# Shaping a helical minibinder against staphylococcal shikimate kinase

The target is Staphylococcus shikimate kinase, which phosphorylates shikimate in the pathway to aromatic amino acids. The site spans several helices and neighbouring loops, with hydrophobic patches bordered by polar and charged side chains.

Target sequence: MKSIQVPIILVGFMGTGKTTVGKYLSDLYNLSYVDLDNFIEVNECKSIPNIFNDIGEKGFRSLETRYLKSCLNTFDIISTGGGIIEDTNSLKLLKNQKHVVWLDCDIEIIFKRVKNDSHRPNAKSKNLNQLDALYSSRLSRYNEIAFMKVDSAQSVSEICTLIKTKLLSD

Starting binder, 84 residues: QSIEEKLEDLFEEFDEAFEDYKETGDEDAFFNALLNEIFKQGFFKDIDPGDLILLVDFIANFFERYGLSEEIADEFWERFLRYF

Backbone model:
Amino acid sequence: MKSIQVPIILVGFMGTGKTTVGKYLSDLYNLSYVDLDNFIEVNECKSIPNIFNDIGEKGFRSLETRYLKSCLNTFDIISTGGGIIEDTNSLKLLKNQKHVVWLDCDIEIIFKRVKNDSHRPNAKSKNLNQLDALYSSRLSRYNEIAFMKVDSAQSVSEICTLIKTKLLSD
Amino acid sequence: QSIEEKLEDLFEEFDEAFEDYKETGDEDAFFNALLNEIFKQGFFKDIDPGDLILLVDFIANFFERYGLSEEIADEFWERFLRYF
């Protein structure tokens, strides 16, 4: 009888359901769960926007790396912010992990479905392009650390079944 | 809570933050108040991708509605994107 090897680390861009999948896996398999962003806020007694404001992005990424290391030793399932791969030290920590699961949704497909009720260039179009560029800039780094990639356009139940199946076949 | 209800709550808090900004001129405090409210509503955790588009549209319309310059809007977007 194989047991699920931990830790399992969920990475991916925002809107891919990392927290929902993480909580579902935790409940289904009786594994401990943490959301890294929430863990940072609780232990710093400060919101992430306030941390960024106080110490900048570099300071936040340094803090994020330290808390990631602590969570890797403490919890069975860890969901991470979309920017976890932006710092090279966090990237190195994740490369040393066996079970990094990349939840992915091609946001370009979603953007094509969004109503385009105006032919005018506007802030909405510019902002969506910026989001797409950020998403695209991260794909290779998610791919570099990922044990598996899962399409997040499926139900949470289907996603968790795929994760379990892959983990047990490893 | 529905995306419509979340955006209504967001608008109320954004409106209050703008009133404070008009009095103080403190752009950093203004942006931080907006970002804190977006975070508080949970938009960065479990937002469905379609709802992300609605949030983007809401933010753009807010800046346009209150006559905030393109430079201010661009600066906010740069901060907002770093949280992704």
């Amino acid at each position: 009888m194989k047991s699920i090897q931990v830790p399992i680390i969920l990475v991916g861009f925002m809107g891919t359901g990392k927290t929902t999948v993480g909580k579902y896996l935790s409940d289904l398999y009786n594994l401990s769960y943490v959301d890294l962003d929430n863990f940072i806020e609780v232990n710093e007694c400060k919101s992430i926007p306030n941390i960024f404001n106080d110490i900048g992005e570099k300071g936040f990424r340094s803090l994020e790396t330290r808390y990631l290391k602590s969570c890797l030793n403490t919890f069975d399932i860890i969901s991470t912010g979309g920017g976890i791969i932006e710092d090279t030290n966090s990237l190195k920590l994740l490369k040393n992990q066996k079970h990094v699961v990349w939840l992915d949704c091609d946001i370009e497909i979603i953007f094509k479905r969004v109503k385009n009720d105006s032919h005018r260039p506007n802030a909405k179009s510019k902002n969506l392009n910026q989001l797409d560029a950020l998403y695209s800039s991260r794909l290779s780094r998610y791919n570099e650390i990922a044990f598996m990639k899962v399409d997040s356009a499926q139900s949470v139940s289907e996603i968790c079944t795929l994760i379990k199946t892959k983990l047990l076949s490893d | 809570q529905s995306i419509e209800e979340k955006l209504e709550d967001l608008f109320e808090e954004f409106d209050e933050a703008f009133e404070d900004y008009k009095e103080t001129g403190d752009e950093d405090a203004f942006f931080n108040a907006l970002l804190n409210e977006i975070f508080k509503q949970g938009f960065f955790k479990d937002i469905d991708p379609g709802d992300l588009i609605l949030l983007v549209d809401f933010i753009a319309n807010f800046f346009e509605r209150y006559g905030l310059s393109e430079e201010i809007a661009d600066e906010f977007w740069e901060r907002f994107l770093r949280y992704f």

Initially, binder helix 2 lies against target I48, P49 and N50, while helix 3 meets target M14, F111, V114 and L128. Helix 4 runs from target K126 past L131 to F52, and the binder's last residue sits beside target F13 and R138. All structures and outcomes here are computed, so they describe the quality of a predicted interface, untested by experiment. Each design is made from the best one so far, called the template, and compared with it.

## 1. F84A

With F84A at the binder's C-terminus, predicted affinity increases, and this design becomes the template. The phenylalanine lies among target F13, M14, L131 and L134, with backbone hydrogen bonds to G82, G83 and R138. Alanine retains only the bond to R138. Lost contacts do not explain a gain, though the ring may be too bulky to sit comfortably here.

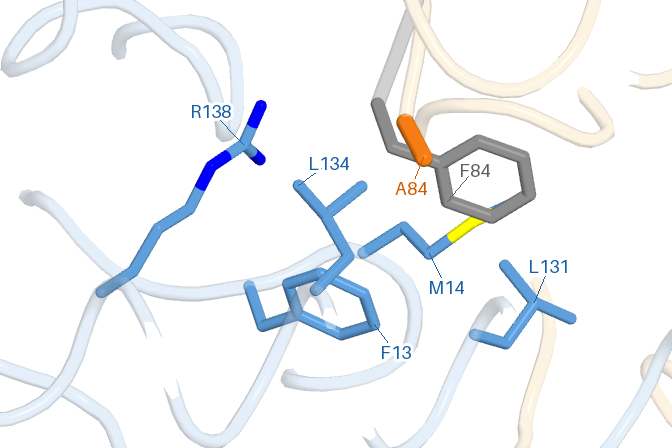
F84A beside target F13, M14, L131, L134 and R138, with the old side chain gray, the new one orange and target residues blue. Each close-up shows one of several predicted models, with close polar atoms joined by dashes; the text counts only contacts that most of the models share.

## 2. N36H and A84Q

Combining N36H in helix 2 with terminal A84Q gives a far poorer predicted binder. Histidine keeps the asparagine's hydrogen bond to target S47 but loses the bond to N50 and the contact with P49. Glutamine adds contact with target M14 and a backbone bond to G83. Disrupted hydrogen bonding and renewed bulk at the terminus are both plausible causes, and this design cannot separate them.

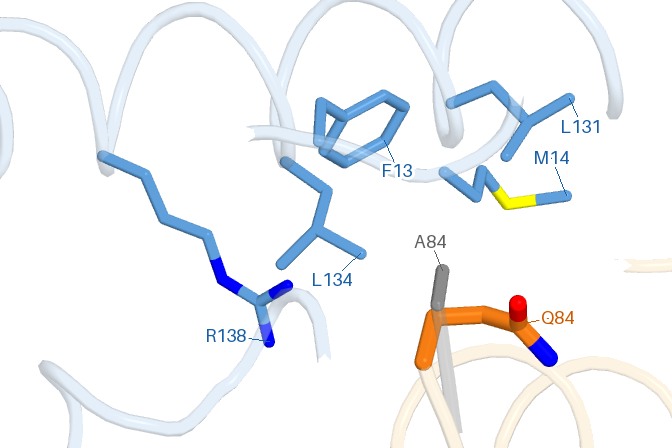
A84Q with target F13, M14, L131, L134 and R138.

## 3. D48P, L52F and I53Q

The modelled interface deteriorates when loop mutation D48P joins L52F and I53Q in helix 3. Binder position 48 only grazes target G15 either way. The new phenylalanine keeps target M14 but trades F111 and L131 for I110, while glutamine keeps V114 and loses I110 and F111. A polar amide probably suits this greasy patch poorly, although any of the mutations could contribute.

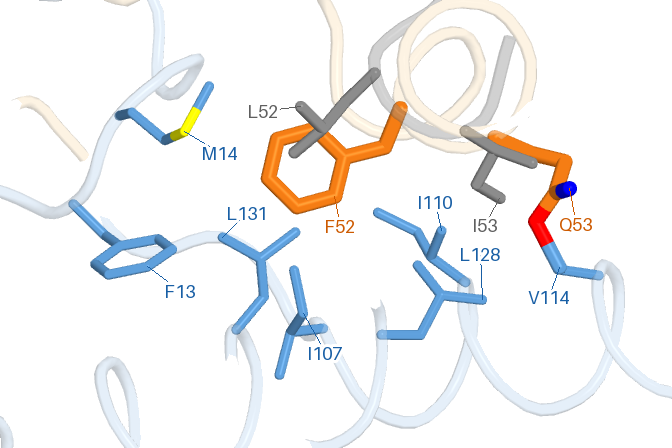
L52F and I53Q amid target residues including M14, I110, V114 and L131.

## 4. Y83W

Y83W, at the end of helix 4, is predicted to be deleterious. Tyrosine rests against target I48, P49 and F52; tryptophan keeps I48 and F52 and reaches F60, but leaves P49. The larger ring apparently fits this surface less well.

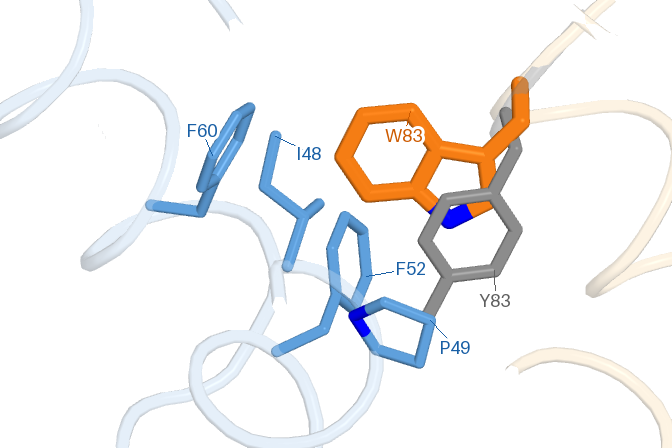
Y83W against target I48, P49, F52 and F60.

## 5. A84G

Trimming the terminus further with A84G decreases predicted affinity. Glycine preserves the backbone bond to target R138 and adds one to G82, but nearby binder R82 and Y83 lose their respective contacts with target F52 and I48. Glycine's flexibility may loosen the end of helix 4, making alanine a useful compromise between bulk and order.

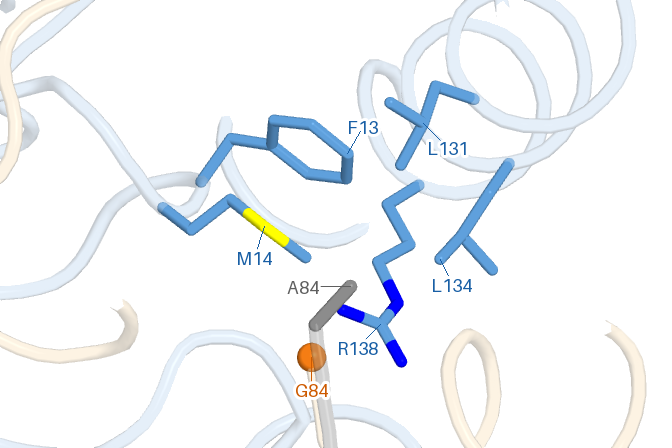
A84G near target F13, M14, L131, L134 and R138.

## 6. I53V

I53V in helix 3 is predicted to be neutral, so the template stays. Valine still meets target F111 and V114 but no longer reaches I110, and binder D57 gains a salt bridge to target K124. Either the lost contact matters little or the bridge offsets it.

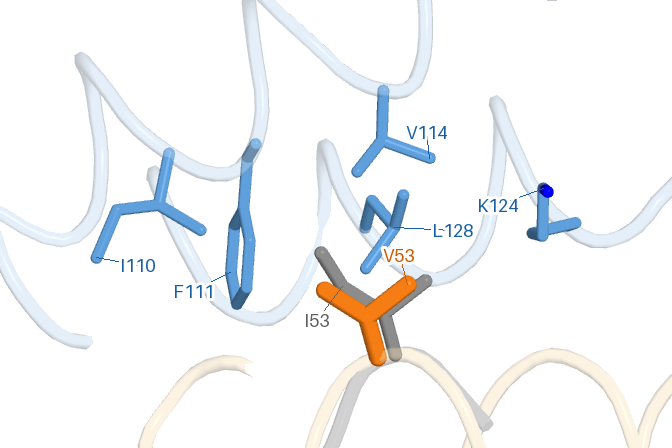
I53V with target I110, F111, V114, K124 and L128.

## 7. I53L

At the same position, I53L leaves predicted affinity essentially unchanged and is not kept. Leucine retains target I110, F111 and V114 and adds L128, and the bridge from binder D57 to target K124 appears again. This patch seems to accept aliphatic side chains of several shapes.

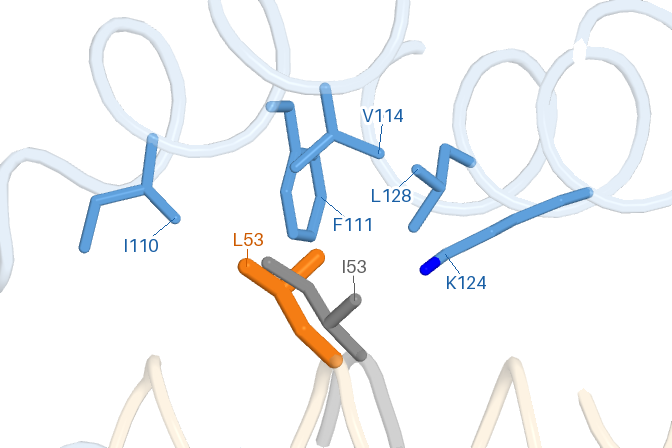
I53L with target I110, F111, V114, K124 and L128.

## 8. N32L and L52I

N32L in helix 2 and L52I in helix 3 together make a better predicted binder, and both enter the template. The asparagine hydrogen-bonds to target N50 and touches N53, whereas leucine spreads across target P49, N50 and N53. Isoleucine at binder position 52 holds target M14 and F111 but releases L131. Elsewhere, binder D57 pairs with target R120.

An exposed hydrogen bond competes with water, so exchanging it for broader packing could pay, but neither mutation is tested alone.

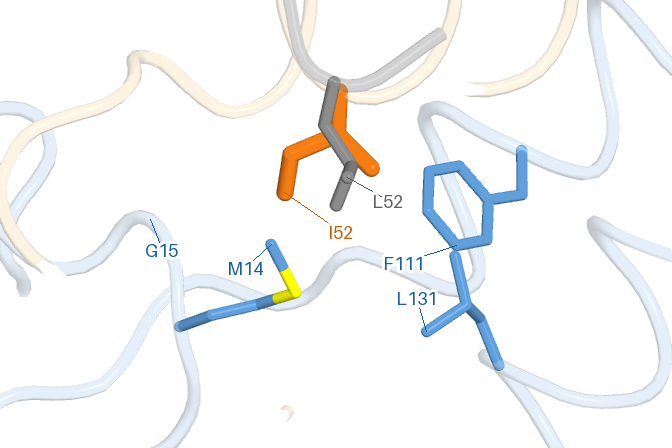
L52I beside target M14, G15, F111 and L131.

## 9. F44Y, D46N and F80I

Predicted affinity decreases with the loop mutations F44Y and D46N plus F80I in helix 4. Binder F44 leans on target M14, which tyrosine only skims. Binder D46 contacts target T19 and hydrogen-bonds to T20, while asparagine hardly engages either. Binder position 80 loses an already marginal contact with target L131. The loop's looser hold is a likely explanation, though the blame cannot be apportioned.

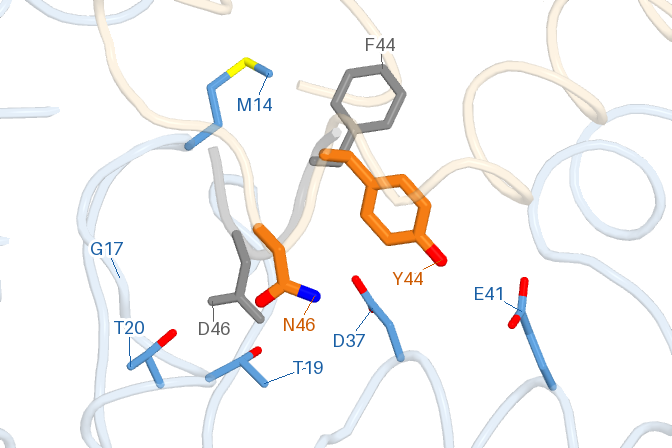
D46N and F44Y near target M14, G17, T19, T20, D37 and E41.

## 10. R82L

The modelled interface holds steady with R82L in helix 4, and the template keeps its arginine. Both side chains contact target F52; leucine also meets E57, and its backbone hydrogen-bonds to R61. The positive charge looks dispensable, and the added contacts bring no evident benefit.

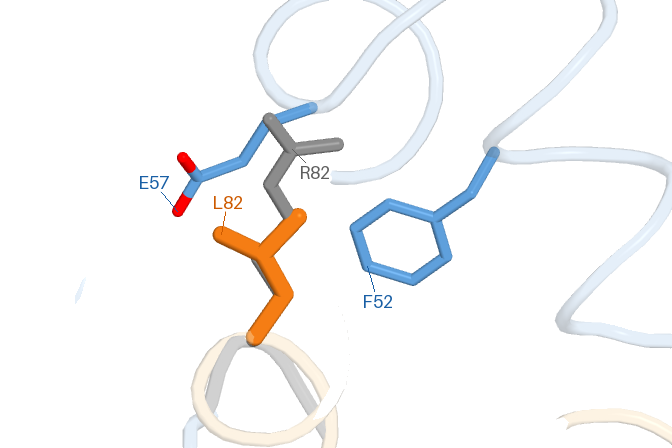
R82L next to target F52 and E57.

## 11. G50Y

G50Y, early in helix 3, yields neither a better nor a poorer predicted binder and is set aside. Glycine has no consistent partner, while tyrosine reaches target I110. Further along the helix, however, binder D57 loses target R120, and binder A60 and N61 lose target K124. The gain and losses may cancel.

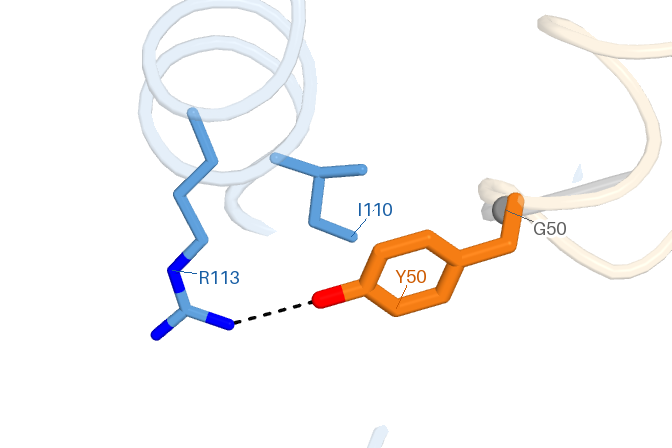
G50Y with target I110 and R113.

## 12. F39W, I53Y and R82L

With F39W in helix 2, I53Y in helix 3 and R82L in helix 4, the modelled interface improves, and all three are carried forward. Tryptophan keeps the phenylalanine's contacts with target D37, E41, I48 and P49 and adds a hydrogen bond to E41. Tyrosine retains target V114 and L128 but loses F111, and leucine again adds target E57 and R61. Binder A84 gains a backbone bond to target M14, while some polar links disappear, including binder D46 to target T20.

An indole offers both a broad nonpolar face and an NH donor, which suits a hydrophobic patch edged by glutamate. That is an attractive explanation, given that R82L alone is predicted to be neutral, but F39W is not isolated here.

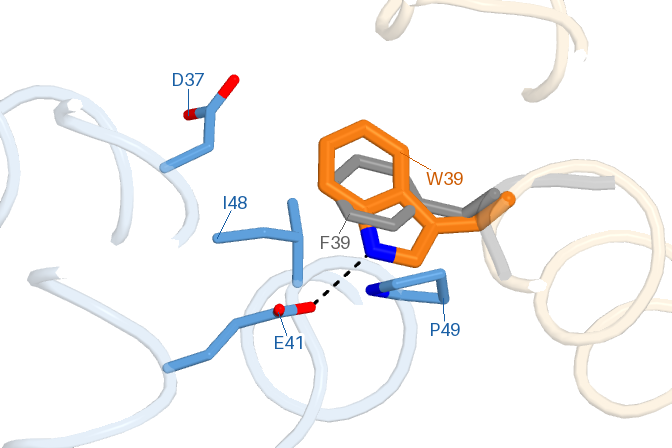
F39W against target D37, E41, I48 and P49.

## 13. D57H

D57H in helix 3 has no appreciable effect on predicted affinity and is not adopted. Histidine settles against target K124, which aspartate only brushes, and binder N61 regains a hydrogen bond to that lysine. Meanwhile binder Y53 loses target L128, so the changes may amount to an even trade.

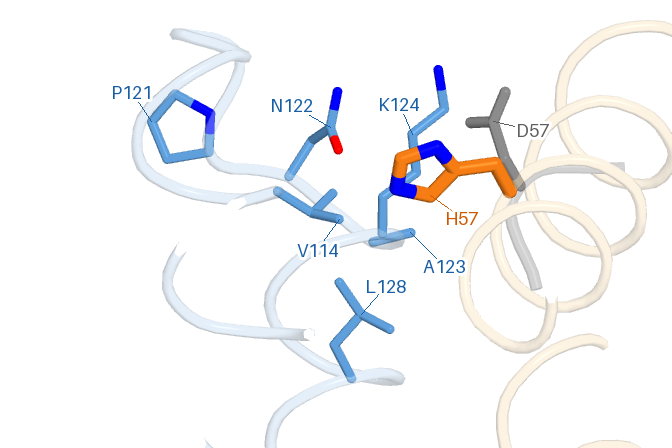
D57H among target V114, P121, N122, A123, K124 and L128.

## 14. L32A and P49G

The pairing of L32A in binder helix 2 and P49G at the start of helix 3 is predicted to be deleterious. Alanine scarcely reaches target P49, N50 and N53, which leucine covers. The binder's proline sits against target G15 and C105, whereas glycine offers just a backbone bond to G15. Both mutations remove nonpolar surface, and glycine may also make the helix start more flexible, so either could be responsible.

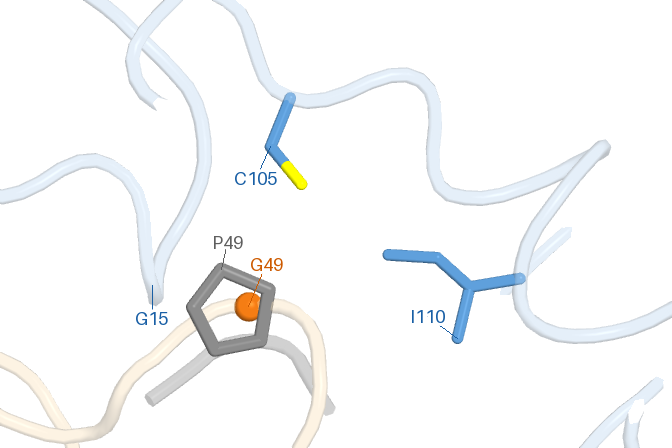
Binder P49G beside target G15, C105 and I110.

## 15. F43L and Y53V

Loop mutation F43L with Y53V in helix 3 gives a comparable predicted binder, leaving the template as it is. Binder position 43 stays at the fringe of target M14. Valine keeps target V114 and exchanges L128 for F111. This suggests that binder position 53 has no particular need for an aromatic ring.

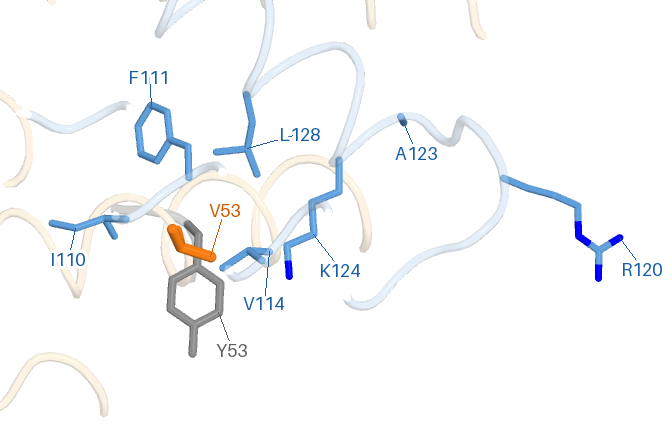
Y53V with target residues including I110, F111, V114 and L128.

## 16. W39R

W39R in helix 2 makes a poorer predicted binder. Arginine forms a salt bridge with target E41 and a hydrogen bond to N38, and still touches target P49, but it gives up D37 and I48. Binder F44 and A84 also lose interactions with target M14. Complementary charge apparently cannot replace the ring's broad packing.

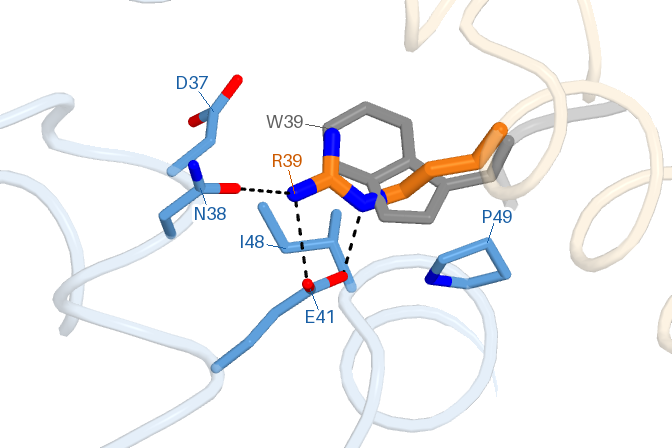
W39R with target D37, N38, E41, I48 and P49.

## 17. V56L, A60S and Y83L

Predicted affinity stays level with V56L and A60S in helix 3 plus Y83L in helix 4, and none is retained. Binder L56 keeps target L128 but loses N127, which now hydrogen-bonds to the new serine. Binder L83 holds target P49 and F52 without reaching I48. The added bond may compensate for reduced packing, or each change may simply matter little.

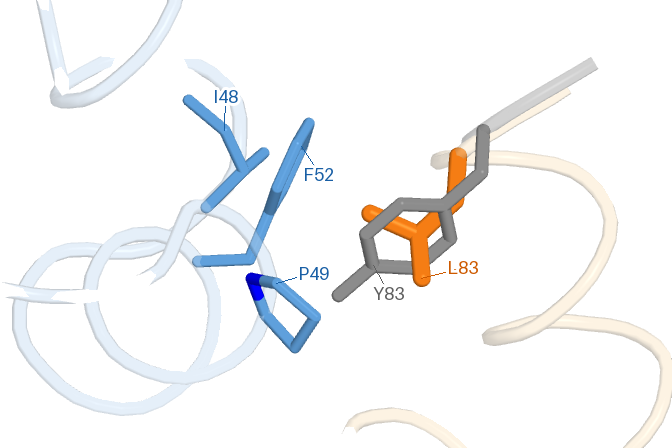
Y83L against target I48, P49 and F52.

## 18. E64Q and E70W

E64Q in helix 3 and E70W in helix 4 are jointly predicted to be neutral, and the template stands. Binder position 64 has no lasting target contact in either form. Tryptophan removes the salt bridge from binder E70 to target K126 and finds no stable partner, which suggests that this bridge is expendable.

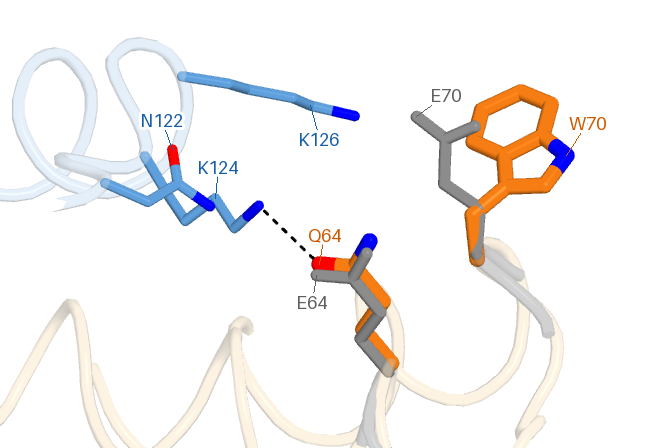
E64Q and E70W with target N122, K124 and K126.

## What the predictions favor for this target

The best design overall is design 12, a far better predicted binder than the start. It carries N32L, F39W, L52I, I53Y, R82L and F84A.

Final sequence: QSIEEKLEDLFEEFDEAFEDYKETGDEDAFFLALLNEIWKQGFFKDIDPGDIYLLVDFIANFFERYGLSEEIADEFWERFLLYA

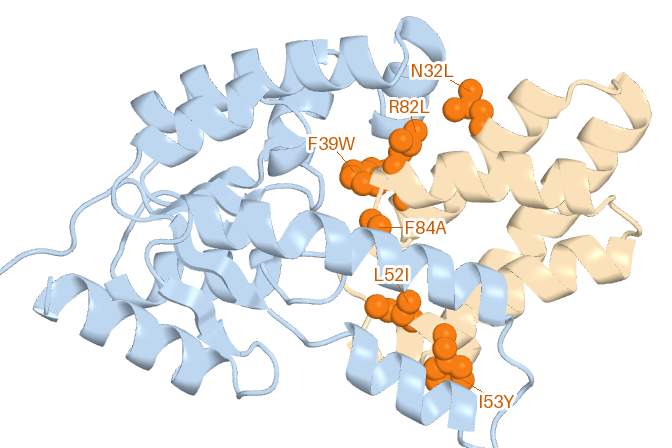
The final complex, with the target pale blue, the binder pale orange and side chains that differ from the start as orange spheres.

The predictions favor broad nonpolar coverage around target I48, P49 and F52, supplied by binder L32, W39 and Y83. Position 39 does best with an aromatic ring, here one that also donates a hydrogen bond to target E41. Binder N36 complements this packing with hydrogen bonds to target S47 and N50. At binder position 83, tyrosine is preferred to tryptophan, and leucine is tolerated in combination.

Around target M14, F111, V114 and L128, the favored models place hydrophobic side chains at binder positions 44, 52, 53 and 56, with proline at 49 nearby. Much of that evidence comes from combined mutations. Position 53 is permissive, accepting isoleucine, valine, leucine or tyrosine. Binder W77 and L81 cover target Q130 and L131, though neither is varied. At the binder's terminus, alanine is favored over both phenylalanine and glycine.

The predictions argue against arginine at binder position 39 and, less directly, against histidine at 36, glutamine at 53 or 84, and shrinking positions 32 and 49 together. Replacing the charges at 57, 64, 70 or 82 changes little. Extra contacts alone are an unreliable guide: predicted affinity appears to depend more on side chains whose size and shape fit the hydrophobic patches.